# Design review: a minibinder against Mucorales mS41

## The starting design and how it sat

The starting design was an 81-residue minibinder that rested its first and third helices against small ribosomal subunit protein mS41 from Mucorales. All structures and binding effects described here were predicted by computer rather than measured.

Target sequence: MLAPVRSSLIRGVRYSHSAAVSNTIPTPRGQIQDVPSFLKAIGRECDELAGKFESWDQLFTTSSRVMKTDMGINTKQRKYILSWLQRYRNGIEPYAIATPGPKKK

Starting design: SAMEQMLEQMSMELILELDEAKSKGEADRILARINMIVRASPDQAEEVLDDTHDMLKEAKAKNPKVAEHGLRIVRRMMAAQ

Structure prediction before any mutation:
Amino acid sequence: MLAPVRSSLIRGVRYSHSAAVSNTIPTPRGQIQDVPSFLKAIGRECDELAGKFESWDQLFTTSSRVMKTDMGINTKQRKYILSWLQRYRNGIEPYAIATPGPKKK
Amino acid sequence: SAMEQMLEQMSMELILELDEAKSKGEADRILARINMIVRASPDQAEEVLDDTHDMLKEAKAKNPKVAEHGLRIVRRMMAAQ
Repeated sequence: MLAPVRSSLIRGVRYSHSAAVSNTIPTPRGQIQDVPSFLKAIGRECDELAGKFESWDQLFTTSSRVMKTDMGINTKQRKYILSWLQRYRNGIEPYAIATPGPKKK
Repeated sequence: SAMEQMLEQMSMELILELDEAKSKGEADRILARINMIVRASPDQAEEVLDDTHDMLKEAKAKNPKVAEHGLRIVRRMMAAQ
């Protein structure tokens, strides 16, 4: 009896197991069936980053920190990808969001 | 939660918009909105501020005066955490 009722709530074990409470990896839909097709669809040369992700599951579980420190993805592309991952979880189909005017670079 | 997801999405969009700011006034308005998110979602604050800081550092090449102005503001927000 080393862990009463409170311990079973903590058996929801760290945040990795609280995934049962949070969003999961979305099922690929339509023309988007893998990492390369997703990253190509959102544009901004993100398709060049496809080789950094080994799987669909990894794409949707990679933290912003890992993208920055381990994959070397710059801040602009990192926030853009993360933003699109959330949009896709919410049911929005990927497309290239236009950049404002001629200030693109 | 749904609110936290919305705030996370808003912060990402504001950081992307900050990269395109052309004046100190524009940066001030964007940073004020980022600060509101930081105050509303303490669990996200460190990541939001770190990413805002990194975006402004990357922007120095194209808008150094605006980026340096923004960096001073972000450092104050980081110190207030």

The site was strongly basic. On binder helix 1, Met12, Ile15 and Leu16 gathered around target Lys79, while Gln9 hydrogen-bonded to target Ser83 and Asp19 paired with target Lys76. On helix 3, Asp51 formed salt bridges with target Arg78 and Lys79, Asp54 paired with target Lys68, and Met55 and Glu58 lay against target Thr75.

## Around target Lys79 and Lys76

Asparagine in place of binder Asp51 was predicted to weaken binding greatly. The aspartate had bridged target Arg78 and Lys79, and the variant could not be placed reliably on the target. Asparagine is similar in size but neutral, which points to the charge as the important feature.

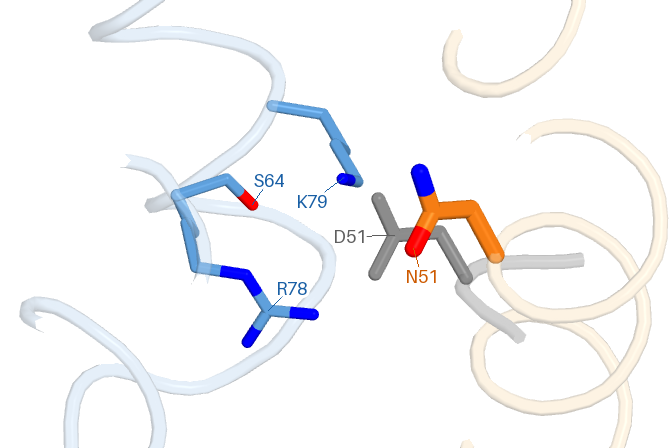
Asparagine in place of Asp51, with the old side chain gray, the new one orange, and target Ser64, Arg78 and Lys79 blue. Dashes in these pictures mark polar contacts in a single prediction; some don't hold up in repeat predictions, and the text doesn't count them.

With arginine in place of binder Leu16, predicted affinity fell sharply. Leucine had rested against target Lys76, Lys79 and Tyr80, whereas arginine gave no dependable model of the complex. A long cation was probably unwelcome between these lysines.

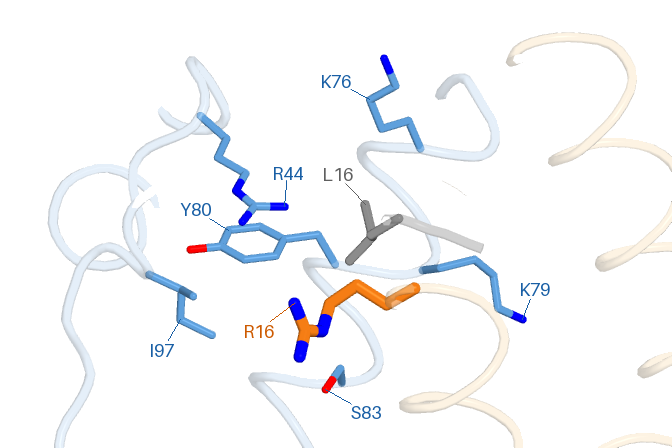
Arginine in place of Leu16, near target Lys76, Lys79 and Tyr80.

Phenylalanine in place of the same Leu16 also had a strongly negative predicted effect. The binder's placement was again uncertain. Because the side chain stayed hydrophobic, the bulk or shape of the ring was the likelier problem.

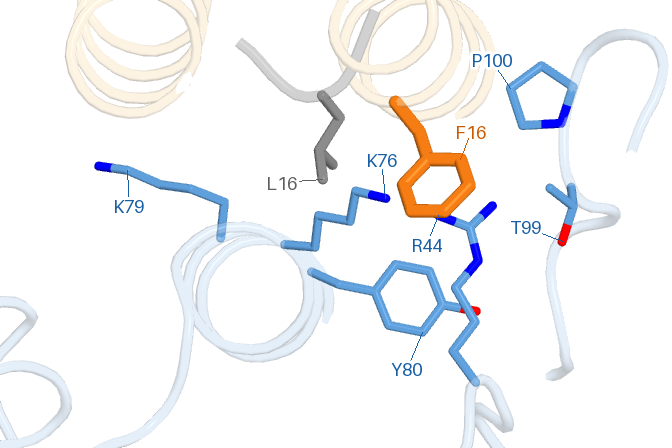
Phenylalanine in place of Leu16, with target Lys76, Lys79, Tyr80 and Pro100.

Lysine in place of binder Asp19, on helix 1, was expected to reduce affinity severely. It removed the acid that had paired with target Lys76, and no trustworthy bound structure emerged. Repulsion between the lysines is a plausible cause.

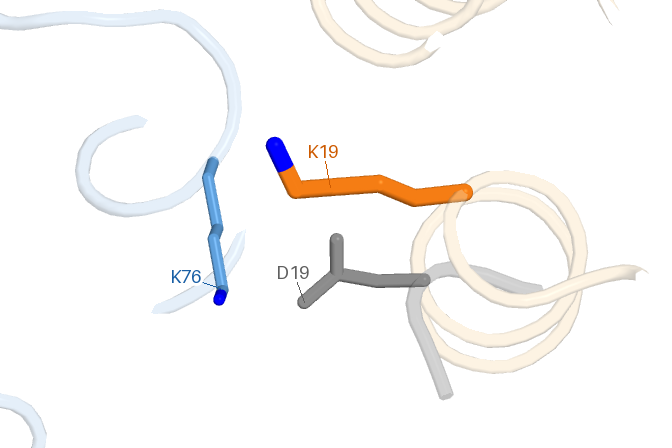
Lysine in place of Asp19, beside target Lys76.

A variant with glutamate in place of binder Ile15 was predicted to bind more weakly. Nonpolar contact with target Lys79 became a salt bridge, but the binder shifted. Although its Asp51 now touched target Thr75, its Glu58 lost both hydrogen bonding and packing there, apparently a greater loss than the new ion pair could repay.

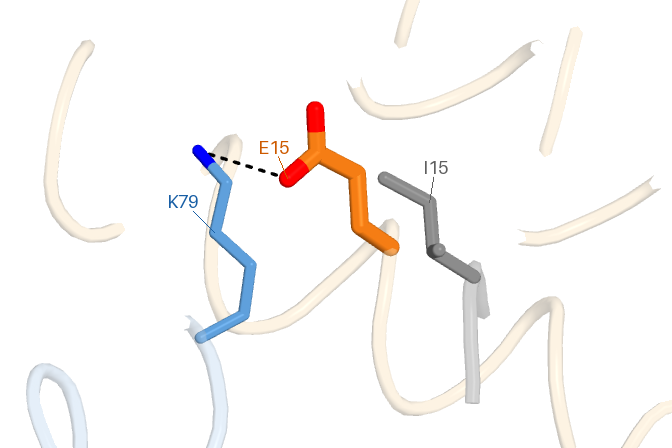
Glutamate in place of Ile15, beside target Lys79.

Predicted affinity rose with glycine in place of binder Asp19, making this the best design so far. Position 19 gave up its salt bridge and only grazed target Lys76. The binder resettled, however, so that its Glu20 paired with that lysine and its Glu58 hydrogen-bonded to the lysine's backbone. Removing the side chain may have allowed a better fit, despite glycine's usual cost in a helix.

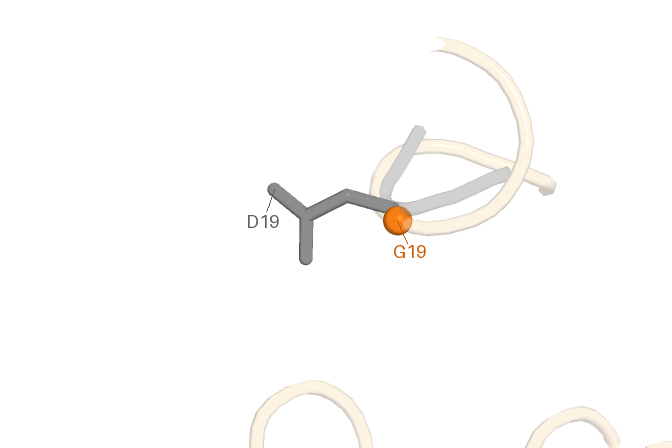
Glycine in place of Asp19, with the old binder laid onto the new pose and no target residue near enough to draw.

## Target Thr75, the Pro100 loop and the basic patch

On the Gly19 design, arginine in place of binder Glu58 was predicted to weaken binding greatly. This helix 3 glutamate had packed against target Asn74 and Thr75, hydrogen-bonding to the Thr75 side chain and the backbone of Thr75 and Lys76. Arginine, poorly suited to accepting such bonds, merely brushed target Asn74. A new salt bridge from binder Asp51 to target Lys68 did not make up the difference.

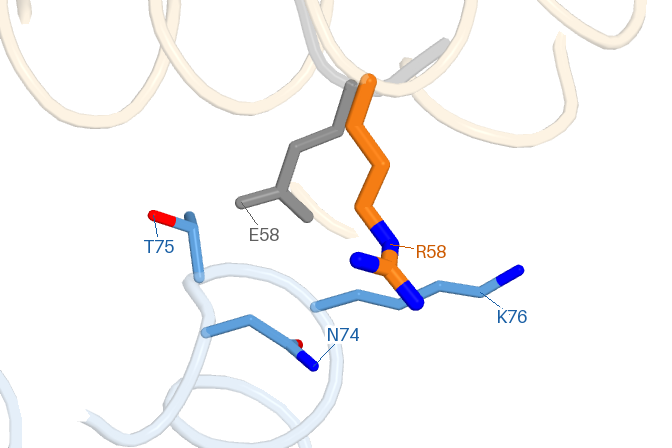
Arginine in place of Glu58, with target Asn74, Thr75 and Lys76.

Tryptophan in place of Lys22, in a binder loop, was expected to enhance affinity and was carried forward. Lysine had only skimmed target Pro100, and tryptophan made equally faint contact with target Lys103. Elsewhere, binder Gln5 came to rest against target Val21. The local contacts do not explain the gain, though removing a positive charge near a basic target may have helped.

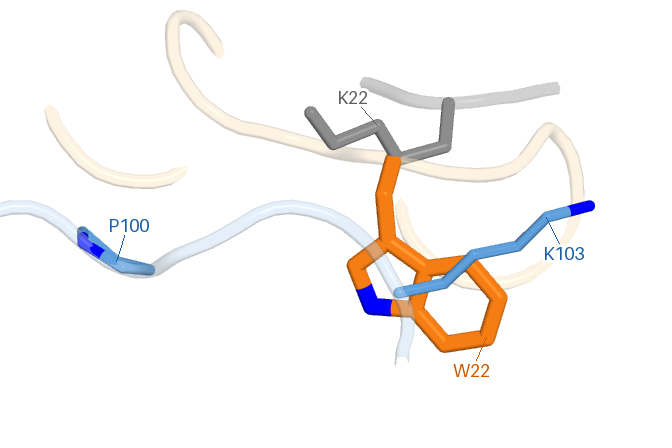
Tryptophan in place of Lys22, near target Pro100 and Lys103.

Serine in place of binder Met55 made predicted affinity fall steeply. Methionine had reached from helix 3 to cover target Thr75 and Lys76, and without it the complex could not be modelled reliably. Serine was probably too short and polar to supply that packing.

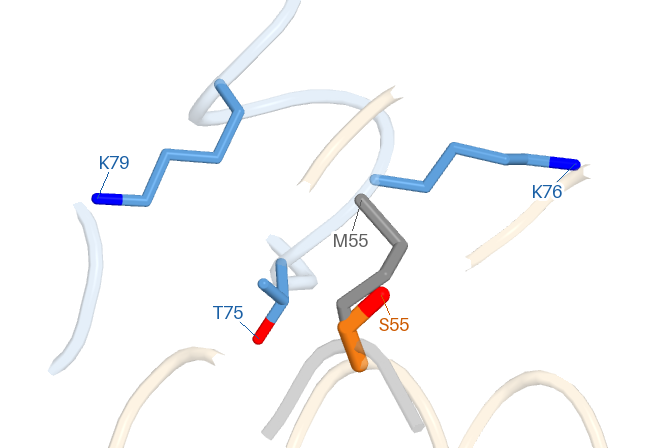
Serine in place of Met55, with target Thr75, Lys76 and Lys79.

The predicted effect of alanine in place of binder Asp51 was strongly negative. The salt bridges to target Arg78 and Lys79 gave way to glancing contact with target Thr75 and Lys79. Binder Glu47 picked up that lysine, but other contacts were lost, including the bond from binder Glu58 to the backbone of target Lys76. Together with the asparagine variant, this suggests that the charge was needed at position 51 itself.

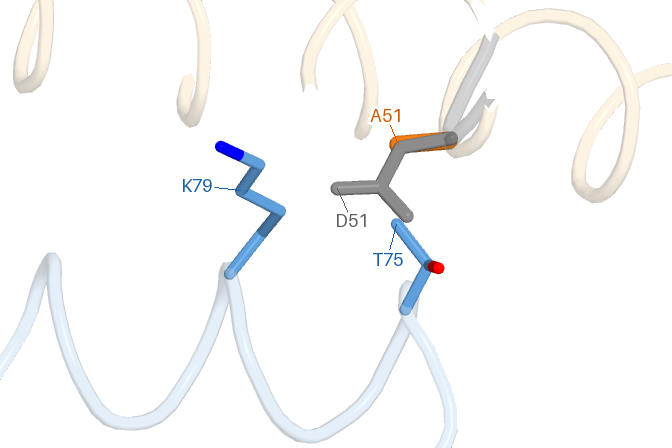
Alanine in place of Asp51, near target Thr75 and Lys79, with the old binder laid onto the new pose.

With tyrosine in place of Leu16, the binder was predicted to bind far more weakly. The ring kept contact with target Tyr80 and hydrogen-bonded to target Arg44, but lacked leucine's packing against target Lys79, which binder Met55 now touched. Binder Asp54 also lost contact with target Thr75. As with phenylalanine, an aromatic ring seemed to fit poorly.

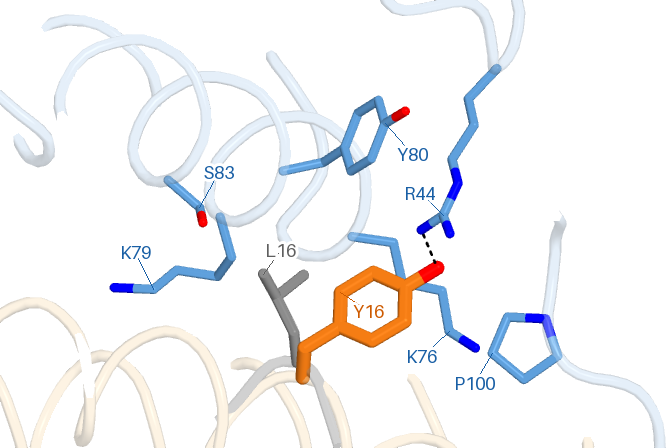
Tyrosine in place of Leu16, with target Arg44, Lys79 and Tyr80.

Aspartate in place of binder Glu58 was expected to reduce affinity. The hydrogen bonds to target Thr75 and Lys76 disappeared, leaving marginal contact with the threonine. Since the charge was unchanged, glutamate's extra reach appears to have mattered.

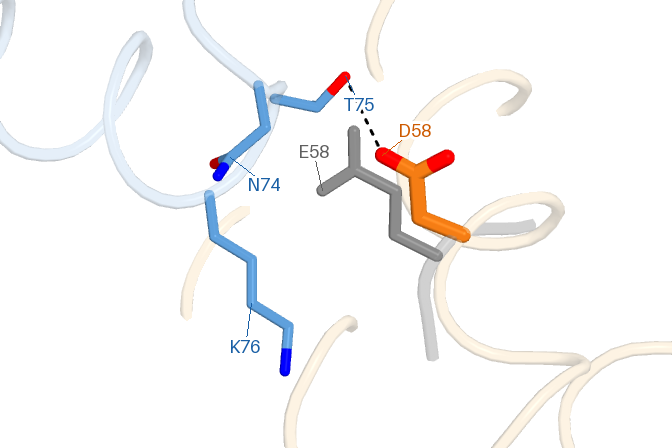
Aspartate in place of Glu58, near target Asn74, Thr75 and Lys76.

Glutamine in place of binder Met55 was predicted to weaken binding severely. Where methionine had lain against target Thr75 and Lys76, glutamine yielded no credible bound arrangement. It is nearly as long as methionine, so this variant and the serine one together suggest a need for nonpolar surface.

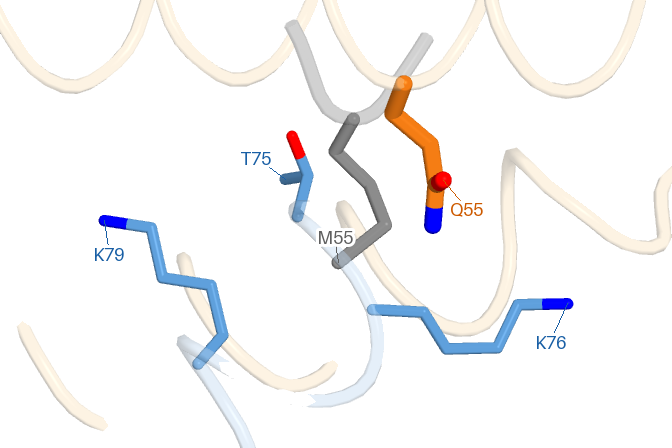
Glutamine in place of Met55, with target Thr75, Lys76 and Lys79.

## Along binder helix 1 and its adjoining loop

Predicted affinity fell sharply with tyrosine in place of binder Gly19. The ring packed against target Lys76, which glycine had scarcely reached, but the binder moved and its Glu20 lost the salt bridge to that lysine. Aspartate, lysine and tyrosine all fared worse than glycine, consistent with a position best left without a side chain.

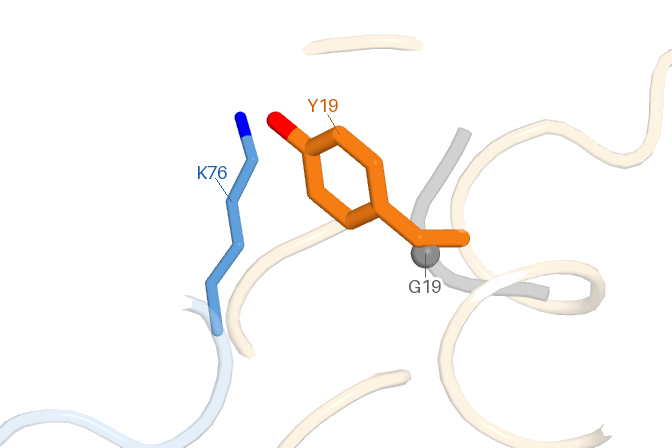
Tyrosine in place of Gly19, beside target Lys76.

Valine in place of binder Leu16 was predicted to strengthen binding, and it joined Gly19 and Trp22 in the best design so far. Like leucine, it lay against target Lys79 and Tyr80. Binder Glu20 gained packing against target Lys76, as did binder Trp22 against target Gly101. A smaller hydrophobe may have let these neighbors approach, which would fit the poor results with larger residues.

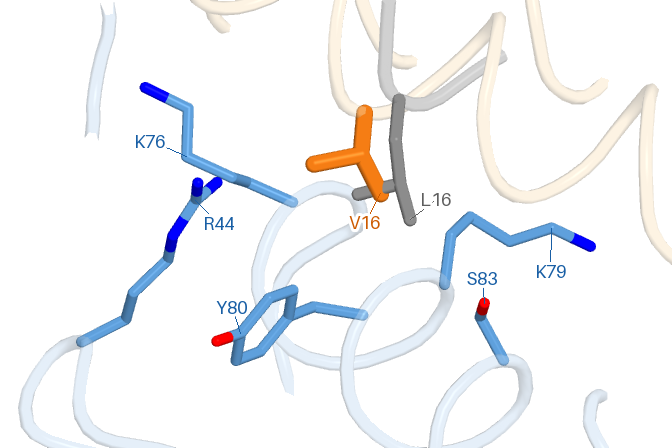
Valine in place of Leu16, with target Lys76, Lys79 and Tyr80.

Isoleucine in place of binder Gln5, near the start of helix 1, had a negative predicted effect. Packing against target Val21 was replaced by tenuous contacts with target Ser18, Ala19 and Gln86. The backbone of binder Gly19 also lost a hydrogen bond to target Lys76, so the mutation may have disturbed the fit farther along the helix.

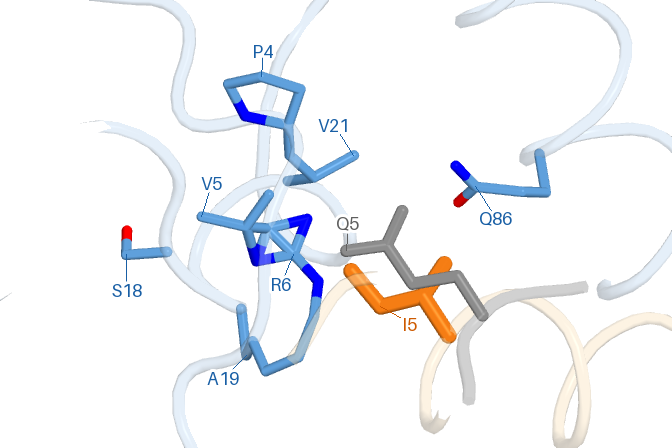
Isoleucine in place of Gln5, near target Ser18, Ala19, Val21 and Gln86.

Alanine in place of binder Gln9 was expected to reduce affinity greatly. Glutamine had hydrogen-bonded to both the side chain and backbone of target Ser83, and the variant's position on the target was uncertain. Those bonds, which a methyl group cannot make, probably anchored this part of helix 1.

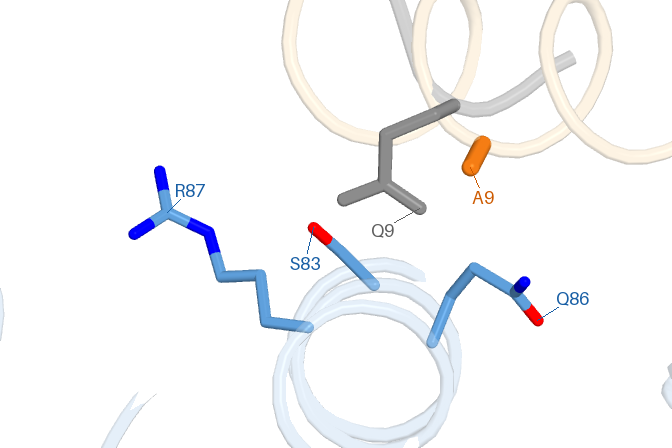
Alanine in place of Gln9, with target Ser83, Gln86 and Arg87.

A variant with aspartate in place of binder Glu20 was predicted to bind more tightly and became the best design so far. Aspartate kept the salt bridge to target Lys76 and the packing against target Lys76, Thr99 and Pro100, while adding a salt bridge to target Arg44. Binder Gln9 also gained packing against target Ser83. The shorter acid seemed better placed to serve both basic residues.

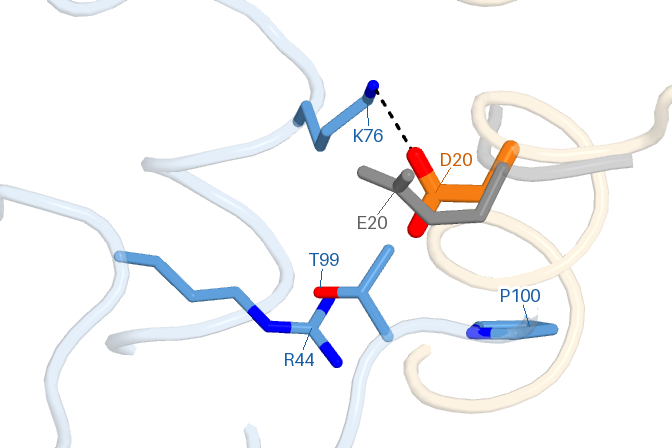
Aspartate in place of Glu20, with target Arg44, Lys76, Thr99 and Pro100.

Arginine in place of binder Trp22 left predicted affinity about the same, and tryptophan was retained. Arginine preserved the hydrogen bond that tryptophan now made to the backbone of target Gly101, but not its packing against target Gly101 and Pro102. Binder Glu58 also lost its bond to the backbone of target Lys76. The ring's packing thus seemed dispensable, and charge removal alone is unlikely to explain the earlier gain over lysine.

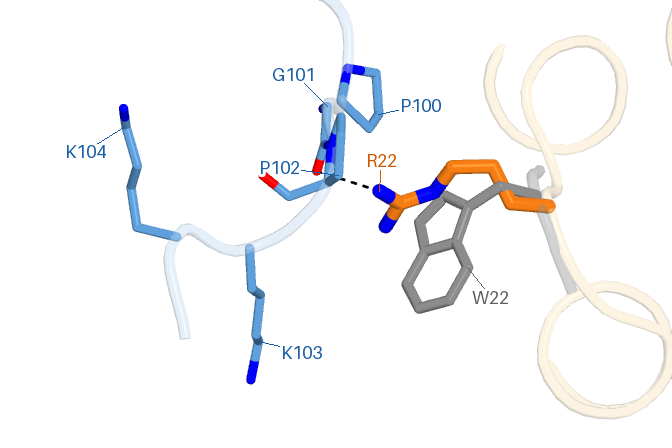
Arginine in place of Trp22, beside the target loop from Pro100 to Lys104.

## The interface as a whole

The best design overall carried valine in place of Leu16, glycine in place of Asp19, aspartate in place of Glu20 and tryptophan in place of Lys22. It was predicted to bind far more tightly than the starting design, and its interface was modelled with confidence.

Final design: SAMEQMLEQMSMELIVELGDAWSKGEADRILARINMIVRASPDQAEEVLDDTHDMLKEAKAKNPKVAEHGLRIVRRMMAAQ

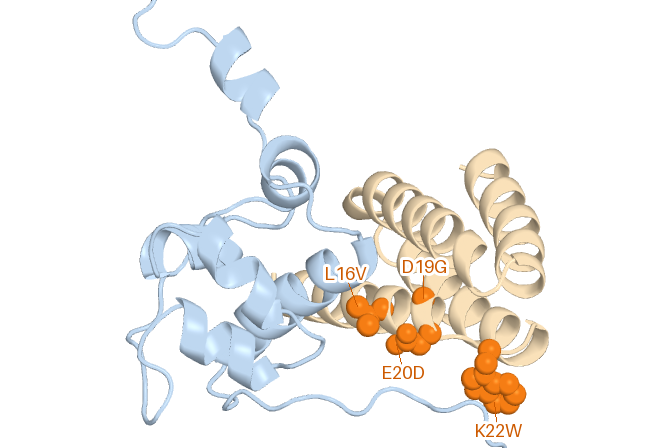
The final complex, with the target pale blue, the binder pale orange and the side chains that differ from the start as orange spheres.

The predictions favor a binder that meets this basic site with precisely placed acids: aspartate at 51 for target Arg78 and Lys79, aspartate at 20 for target Arg44 and Lys76, and the longer glutamate at 58 for hydrogen bonds around target Thr75. They also favor nonpolar packing from binder Ile15, Met55 and a compact Val16, with glycine leaving room at 19. Glutamine suits binder position 9, facing target Ser83, and was preferred to isoleucine at 5. At 22, either tryptophan or arginine can bond to the backbone of target Gly101.

The predictions argue against bulky or basic residues at binder positions 16 and 19, polar ones at 55, neutral ones at 51, a shortened or basic side chain at 58, and alanine at 9. They also discourage adding acids wherever a lysine is near, since salt-bridging acids at 15 and 19 fared worse than isoleucine and glycine in those places.